Mutating a nanobody against a PqqD family protein

A tyrosine, the only aromatic residue in the site, sat on a short strand beside the helices of a PqqD family protein from Brevundimonas. That protein was the target for a nanobody. Every structure and outcome described here was computed rather than measured.

Target sequence: MGHQRFQDEDQIVAARGLLTTRVDGEVMAMSIDRGACYGLDPIGSRIWELLETPITVGDLVARLTREYEVDAAVCRTDVCALLSSMESEGMILRV

Starting nanobody: QVQLVESGGGLVQAGGSLRLSCAASGFTGIILEDGWYRQAPGKQRELVAAITRDGEIKYADFVEGRFTISRGNAKNTVYLQMNSLSVEDTAVYYCATLDRTTPYLNAEYWGQGTQVTVSS

Co-folded model of the target and the binder:
């Protein structure tokens, strides 16, 4: 039943230690340790901005659903896919 | 953790051949966009060859039919067969894998590189 990687009450925040910059409002990040570079599109960059301070998964999804006027279930699916990838890359931490 | 490791570099005489390999670990076996890049001293990193997720292949103009990119049967290895090498091919060769399947995030993974030195 609770096999989802992220529950609404999980609190998450962007990890420190990535080299980040913004180009035309879009975030680019580099991890020297992992040999990886990450580019976030405008929606991903907004999510990254919201993750600069701790936020629950539920609150994150609620803000994005409102801001972009999208179906909440679809938003949650896409957001959680992004969060799973970010966690695997060490880009976010659970608090 | 995704890791890419290049091998097969070394010293070779002009006109010779080398086969570079890129081994990937930490992947789930998903086919991604793969490529070989090179960087000579004092120059910017440049594309050598790429193979898309769908298997389309692209080569830089300077390759001139001398190199071949391919994937291994297990989909965790990418090769670059380099023939008719010249001094101008001397560089560090990097493999890269690109993941554009995650919503809102593009990820690029790079190896540490393998040196290719072509002597005249």
């Amino acid at each position: 039943m609770g096999h989802q990687r992220f529950q609404d009450e999980d609190q998450i925040v962007a990890a420190r230690g990535l080299l980040t910059t913004r180009v035309d409002g879009e975030v680019m990040a580099m991890s020297i340790d992992r040999g990886a570079c990450y580019g976030l599109d405008p929606i991903g960059s907004r999510i990254w901005e919201l993750l600069e301070t701790p936020i629950t998964v539920g609150d994150l999804v609620a803000r994005l659903t409102r801001e972009y006027e999208v179906d909440a279930a679809v938003c949650r699916t896409d957001v959680c896919a992004l969060l799973s990838s970010m966690e695997s890359e060490g880009m976010i931490l659970r608090v | 953790q995704v890791q890419l490791v290049e091998s097969g570099g070394g010293l070779v005489q002009a006109g010779g051949s080398l086969r570079l390999s890129c081994a990937a670990s930490g992947f789930t076996g998903i086919i991604l966009e793969d490529g070989w890049y090179r960087q000579a001293p004092g120059k910017q990193r440049e594309l050598v060859a790429a193979i898309t997720r769908d298997g389309e292949i692209k080569y830089a103009d300077f390759v001139e039919g001398r190199f071949t990119i391919s994937r291994g049967n297990a989909k965790n290895t990418v090769y670059l067969q380099m023939n008719s090498l010249s001094v101008e091919d001397t560089a560090v060769y990097y493999c890269a894998t690109l993941d554009r399947t995650t919503p809102y995030l593009n990820a690029e993974y790079w190896g540490q590189g393998t040196q290719v030195t072509v002597s005249s």

Numbering is sequential along each chain and follows no antibody scheme. The nanobody bound mainly through its third variable loop, CDR3. Its Tyr104, Asn106, Glu108 and framework Trp110 formed a ladder of backbone hydrogen bonds with target Asp41, Gly39, Cys37 and Gly35, respectively. This design was the initial running best.

The first candidate combined A107L and E108Y, and its predicted binding fell far short of the running best. In CDR3, Ala107 had rested against target Tyr38 while Glu108 paired with target Cys37. With two bulkier side chains, the nanobody could not be placed reliably, and neither mutation could be singled out.

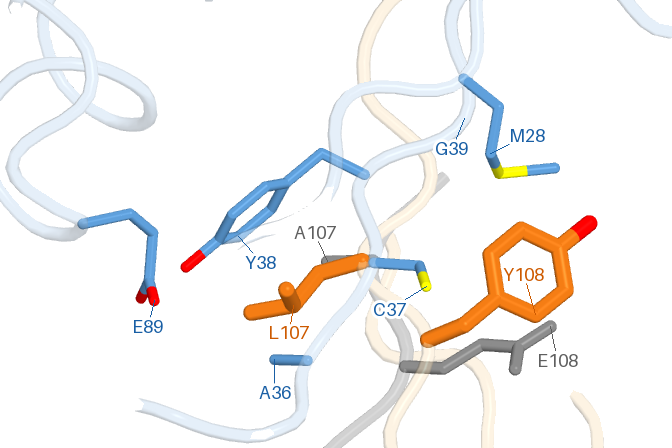
A107L and E108Y near target Cys37 and Tyr38, with old side chains in gray, new ones in orange and target residues in blue. In every panel, a dashed line is a polar contact in that particular model; the discussion ignores those that don't recur across predictions.

Introduced into the running best, E108R produced a large loss in predicted binding. No dependable binding geometry emerged. Glu108 had held target Cys37 only through its backbone, so that contact did not explain why arginine fared so badly.

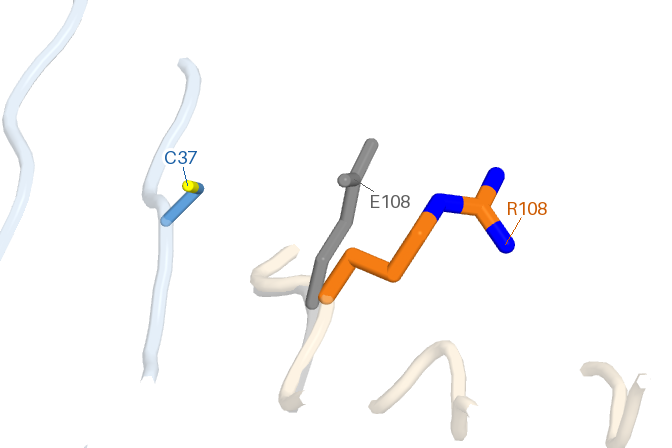
E108R laid onto the earlier design's pose, beside target Cys37.

P103W with N106I was expected to weaken the complex greatly. The binder's Pro103 had lain against target Asp78 and Ala81, and its Asn106 had paired with target Gly39. The candidate's position was uncertain, perhaps because losing a rigid proline or adding bulk disturbed the loop.

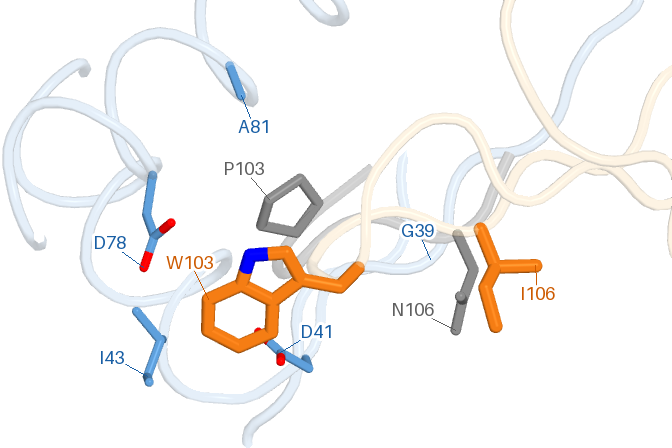
P103W and N106I near target Gly39, Asp78 and Ala81.

With Y104R, the nanobody was predicted to bind more strongly. Tyr104 had nestled among target Ile43, Gly44, Ile47 and Leu82 and hydrogen bonded to Asp78. Arginine touched fewer of these, but kept the backbone bond and formed salt bridges with target Asp41 and Asp78. A positive charge between two acids probably drove the gain. Nearby, binder Leu105 reached target Ser85 and Met91, while binder Thr102 loosened its hold. This became the running best.

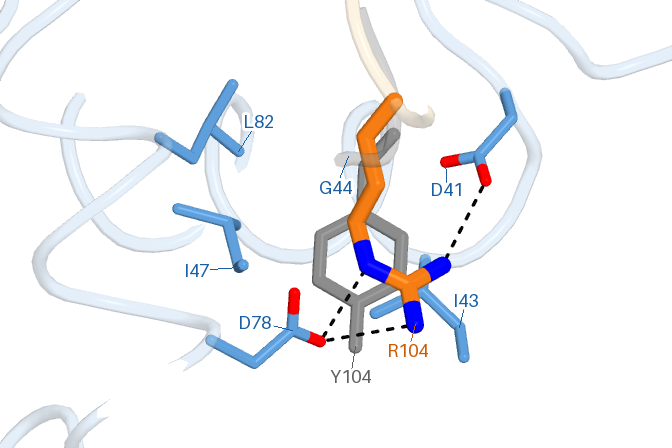
Y104R among target Asp41, Ile43, Asp78 and Leu82.

Predicted affinity for the N106P candidate went down sharply. The binder's Asn106 had paired with target Gly39, and proline left no trustworthy model of the complex. Proline lacks a backbone amide hydrogen and restricts the chain's shape, so it probably broke the ladder.

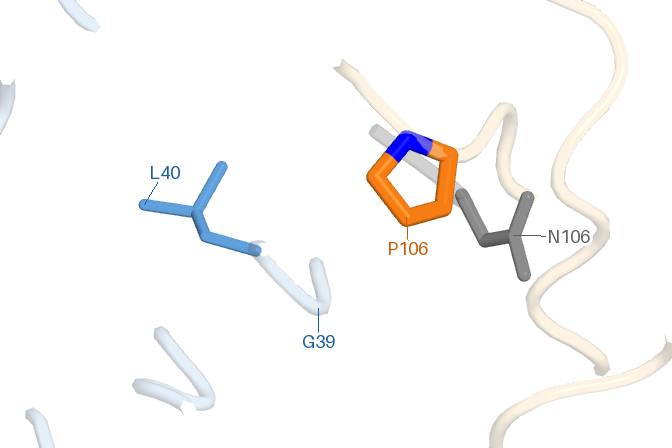
N106P beside target Gly39 and Leu40.

The N106G candidate underperformed the running best in predicted binding. The backbone bond to target Gly39 survived, though binder Gln1 lost a hydrogen bond to target Arg34. Glycine's flexibility may have made the paired strand costlier to hold in shape.

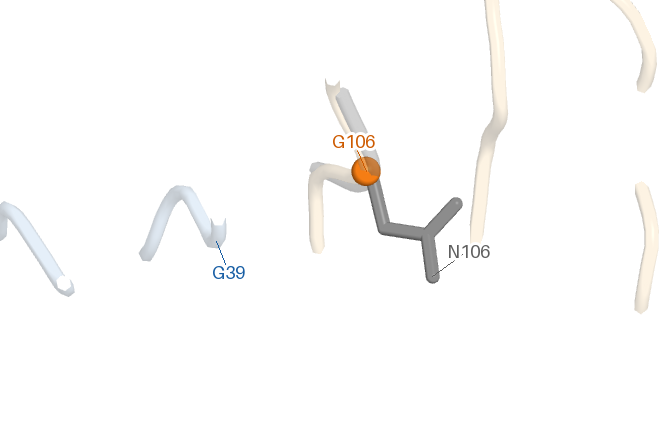
N106G beside target Gly39.

Adding T102H produced a gain in predicted binding. The binder's Thr102 had only grazed the target helix, whereas histidine settled against its Ala81 and Leu82, and the ring plausibly covered this nonpolar patch better. Binder Thr101 also gained a backbone hydrogen bond to target Ser85, although Gln1 lost its bond to target Arg34. The running best now carried Y104R and T102H.

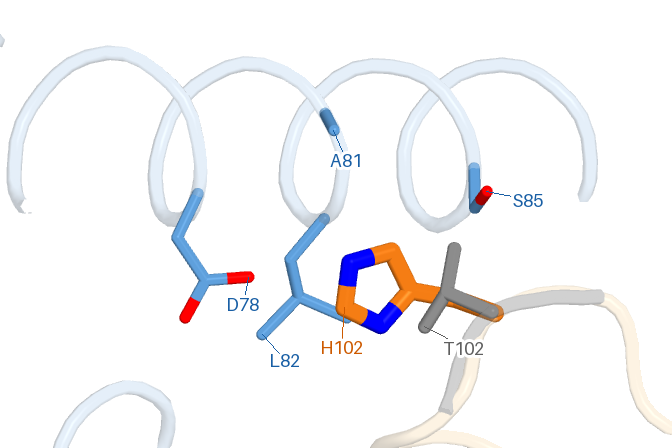
T102H near target Asp78, Ala81, Leu82 and Ser85.

R104Q was expected to weaken the complex severely. Glutamine kept the backbone bond and still touched target Asp41 and Ile43, but lost the salt bridges and the contact with target Leu82. Being neutral and shorter, it apparently replaced neither arginine's charge nor its reach.

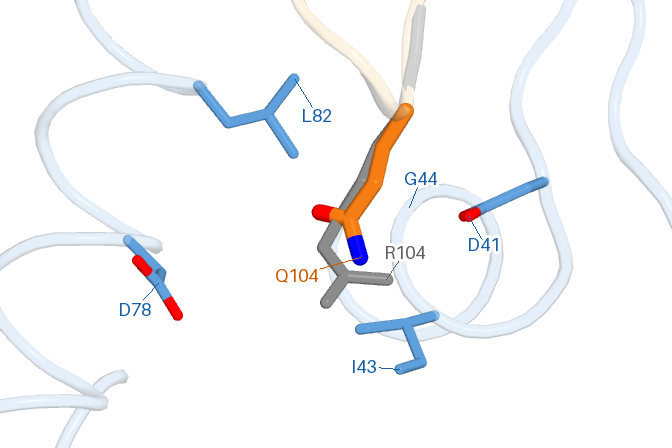
R104Q among target Asp41, Ile43, Asp78 and Leu82.

Carrying T28S and Y109F, the nanobody was predicted to bind less strongly. In CDR3, phenylalanine stayed against target Ala36 but lost tyrosine's packing and hydrogen bond with target Glu89. In CDR1, Ser28 brushed that glutamate, where Thr28 had made no lasting contact. The missing tyrosine hydroxyl was a plausible cause, but the mutations were not tried separately.

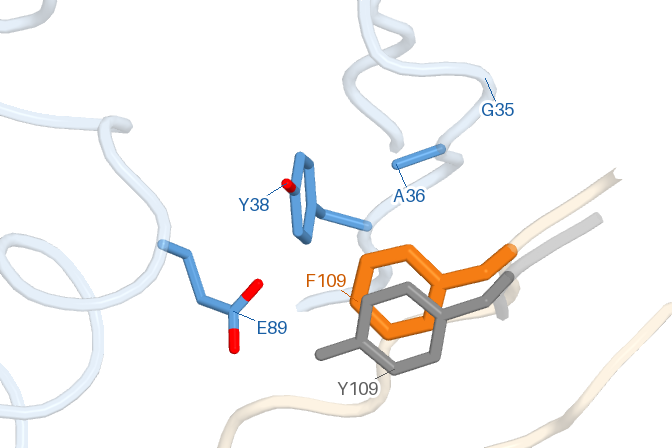
Y109F near target Ala36 and Glu89.

Predicted affinity went down for the candidate combining N106T and E108I. Both new residues kept their backbone bonds, to target Gly39 and Cys37 respectively. Side chains that branch close to the backbone usually suit strands, and the contacts gave no reason for this loss.

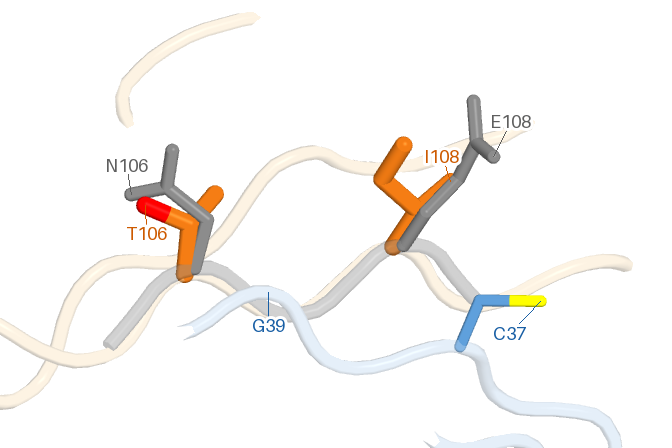
N106T and E108I beside target Cys37 and Gly39.

The E108L candidate roughly matched the running best in predicted binding. Leucine preserved the backbone bond to target Cys37, and binder Trp110 gained packing against target Gly35. A negative charge therefore seemed unnecessary at position 108, but the running best stayed as it was.

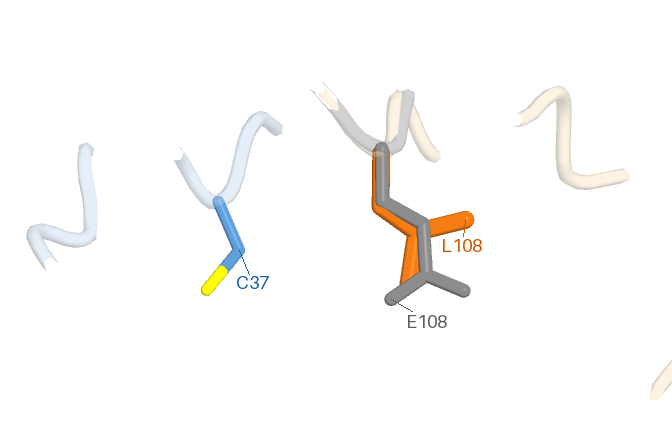
E108L beside target Cys37.

Introduced into the running best, E108D produced a large loss in predicted binding. Aspartate kept both the charge and the backbone bond to target Cys37, so the contacts offered no explanation. One possibility was that aspartate takes a strand shape less readily than glutamate or leucine.

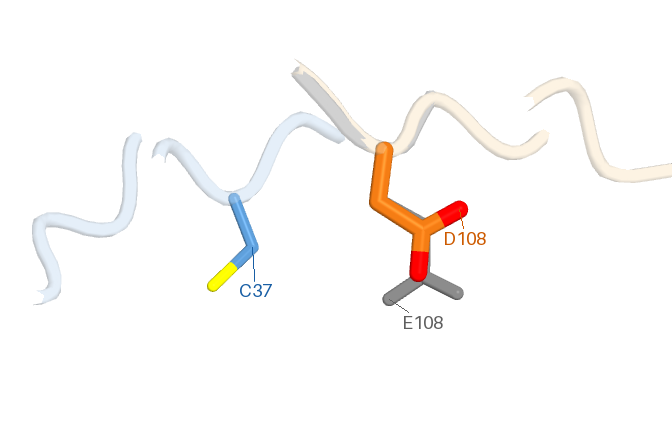
E108D beside target Cys37.

H102Y was expected to weaken the complex greatly. Like histidine, tyrosine lay against target Ala81 and Leu82, and it even added a hydrogen bond to target Asp78. The longer side chain may have fitted awkwardly beside the helix, although the contacts themselves showed no such penalty.

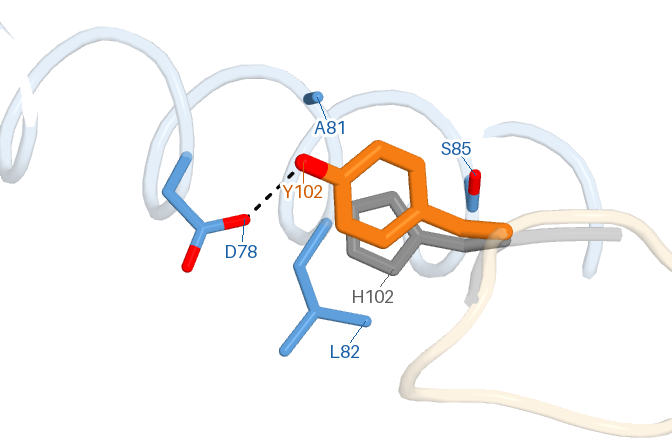
H102Y near target Asp78, Ala81 and Leu82.

With R104K, the nanobody was predicted to bind less strongly. Lysine retained the packing and the salt bridge to target Asp41, but lost the one to Asp78. Positive charge alone seemed insufficient: arginine's broad guanidinium group can span two acids more easily than lysine's compact amine.

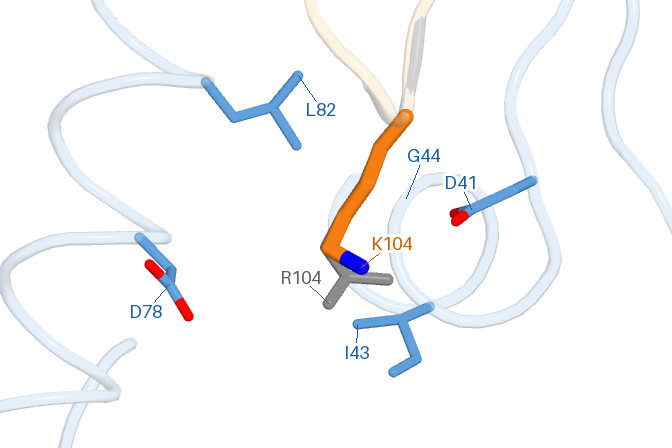
R104K among target Asp41, Ile43, Asp78 and Leu82.

Predicted affinity for the R104F candidate went down. Phenylalanine kept the backbone bond and the packing with target Asp41, Ile43 and Leu82, but could form no salt bridges. Retaining the Leu82 contact may have been why it suffered less than glutamine.

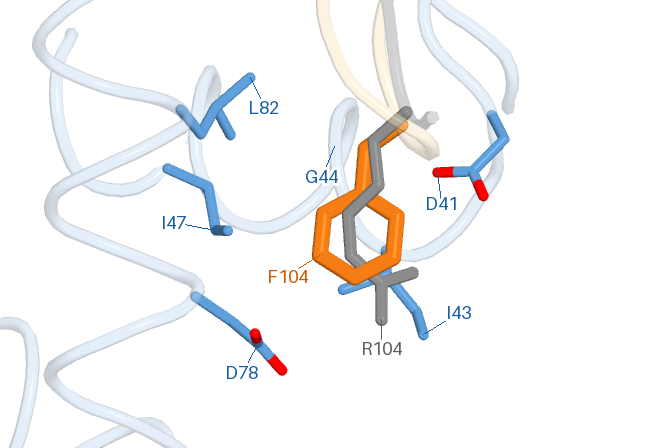
R104F among target Asp41, Ile43, Asp78 and Leu82.

The H102V candidate trailed the running best in predicted binding. Valine touched target Leu82 and Ser85 but gave up Ala81, and neighboring contacts shifted, with binder Thr101 trading its backbone bond to Ser85 for a side-chain one. Taken with threonine and tyrosine, this suggested that histidine's intermediate size suited the helix surface.

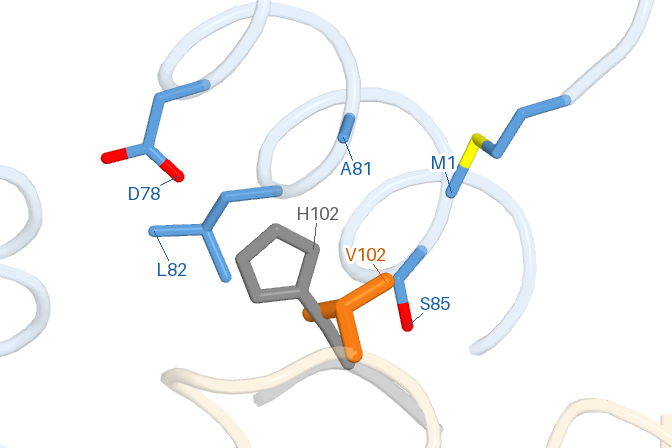
H102V near target Ala81, Leu82 and Ser85.

Introduced together, T101L and E108L produced a gain in predicted binding. The binder's Leu101 kept the backbone bond to target Ser85 and added packing against Glu89, while its Leu108 stayed paired with target Cys37. Binder His102 gained a hydrogen bond to the backbone of target Asp78, and binder Leu105 lost touch with Ser85. Since E108L alone had changed little, the longer side chain at 101 was the likelier cause, though the two may have cooperated. Both entered the running best.

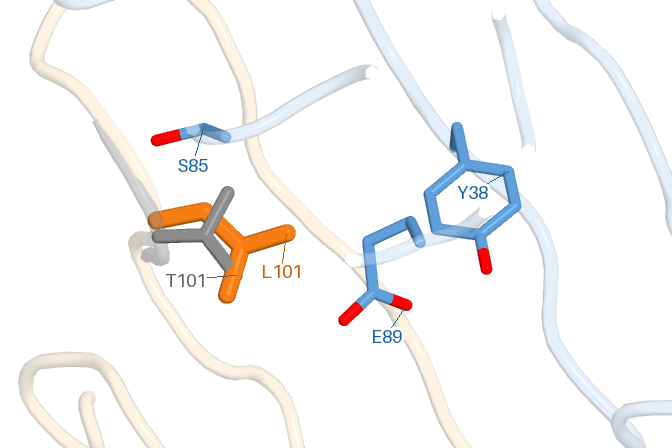
T101L near target Tyr38, Ser85 and Glu89.

L105I was expected to leave the complex about as stable as before. Isoleucine occupied the same hydrophobic pocket as leucine, formed by target Tyr38, Leu40, Leu82 and Met91. The pocket seemed to accept either shape at this size, and the running best kept leucine.

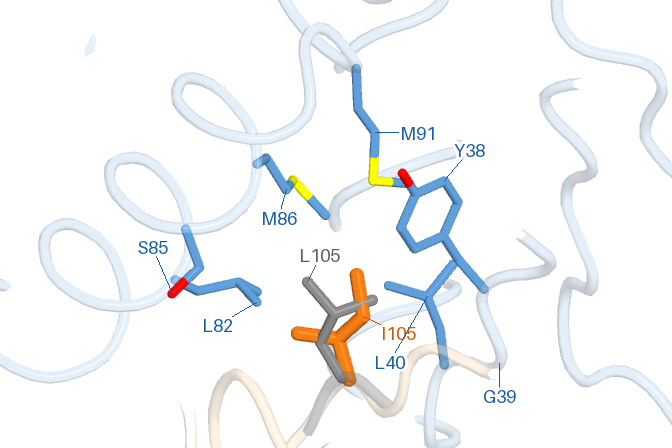
L105I among target Tyr38, Leu40, Leu82 and Met91.

With L105W, the nanobody was predicted to bind far less strongly. Tryptophan kept leucine's partners, spread to target Met86 and Glu89, and hydrogen bonded to target Ser85, while binder His102 lost its bond to the backbone of target Asp78. The wider contact probably reflected a ring too large for the pocket.

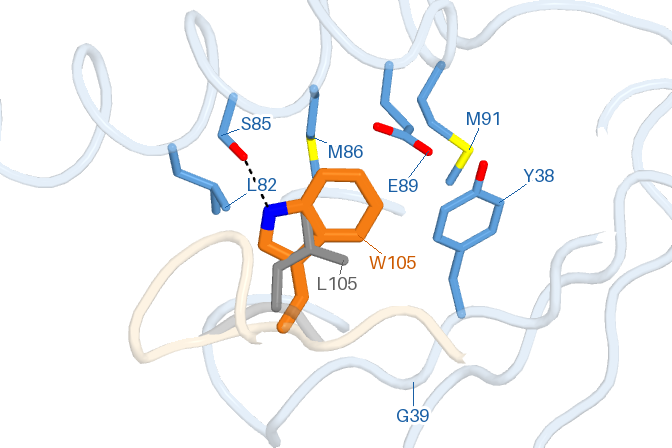
L105W among target Tyr38, Leu82, Ser85, Met86 and Met91.

The best design overall carried T101L, T102H, Y104R and E108L, all in CDR3. Its interface was modelled with confidence, and its predicted binding was far better than that of the starting nanobody.

Final nanobody: QVQLVESGGGLVQAGGSLRLSCAASGFTGIILEDGWYRQAPGKQRELVAAITRDGEIKYADFVEGRFTISRGNAKNTVYLQMNSLSVEDTAVYYCATLDRLHPRLNALYWGQGTQVTVSS

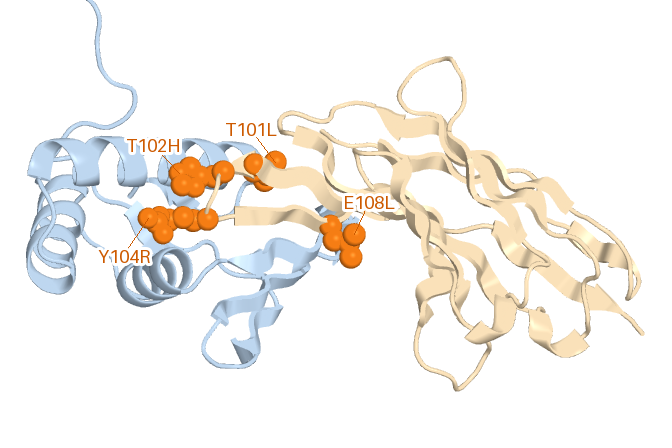
The whole final complex, with the target in pale blue, the binder in pale orange and the side chains that differ from the start as orange spheres.

Against this target, the predictions favored a binder that paired its backbone at positions 104, 106, 108 and 110 with the target stretch from Gly35 to Asp41. Side chains mattered even along this ladder. Asparagine did best at 106, where proline and glycine were unfavorable, and position 108 accepted glutamate or leucine but not arginine or aspartate.

Around that ladder, the predictions favored arginine at 104 to bridge target Asp41 and Asp78, ahead of lysine, glutamine, tyrosine or phenylalanine. They favored leucine or isoleucine at 105 for the pocket beside target Tyr38, and histidine at 102 against target Ala81 and Leu82. Less directly, paired mutations supported leucine at 101 and tyrosine at 109, both touching target Glu89. Oversized rings were best avoided at 102 and 105, where tyrosine and tryptophan, respectively, added contacts yet sharply lowered predicted binding.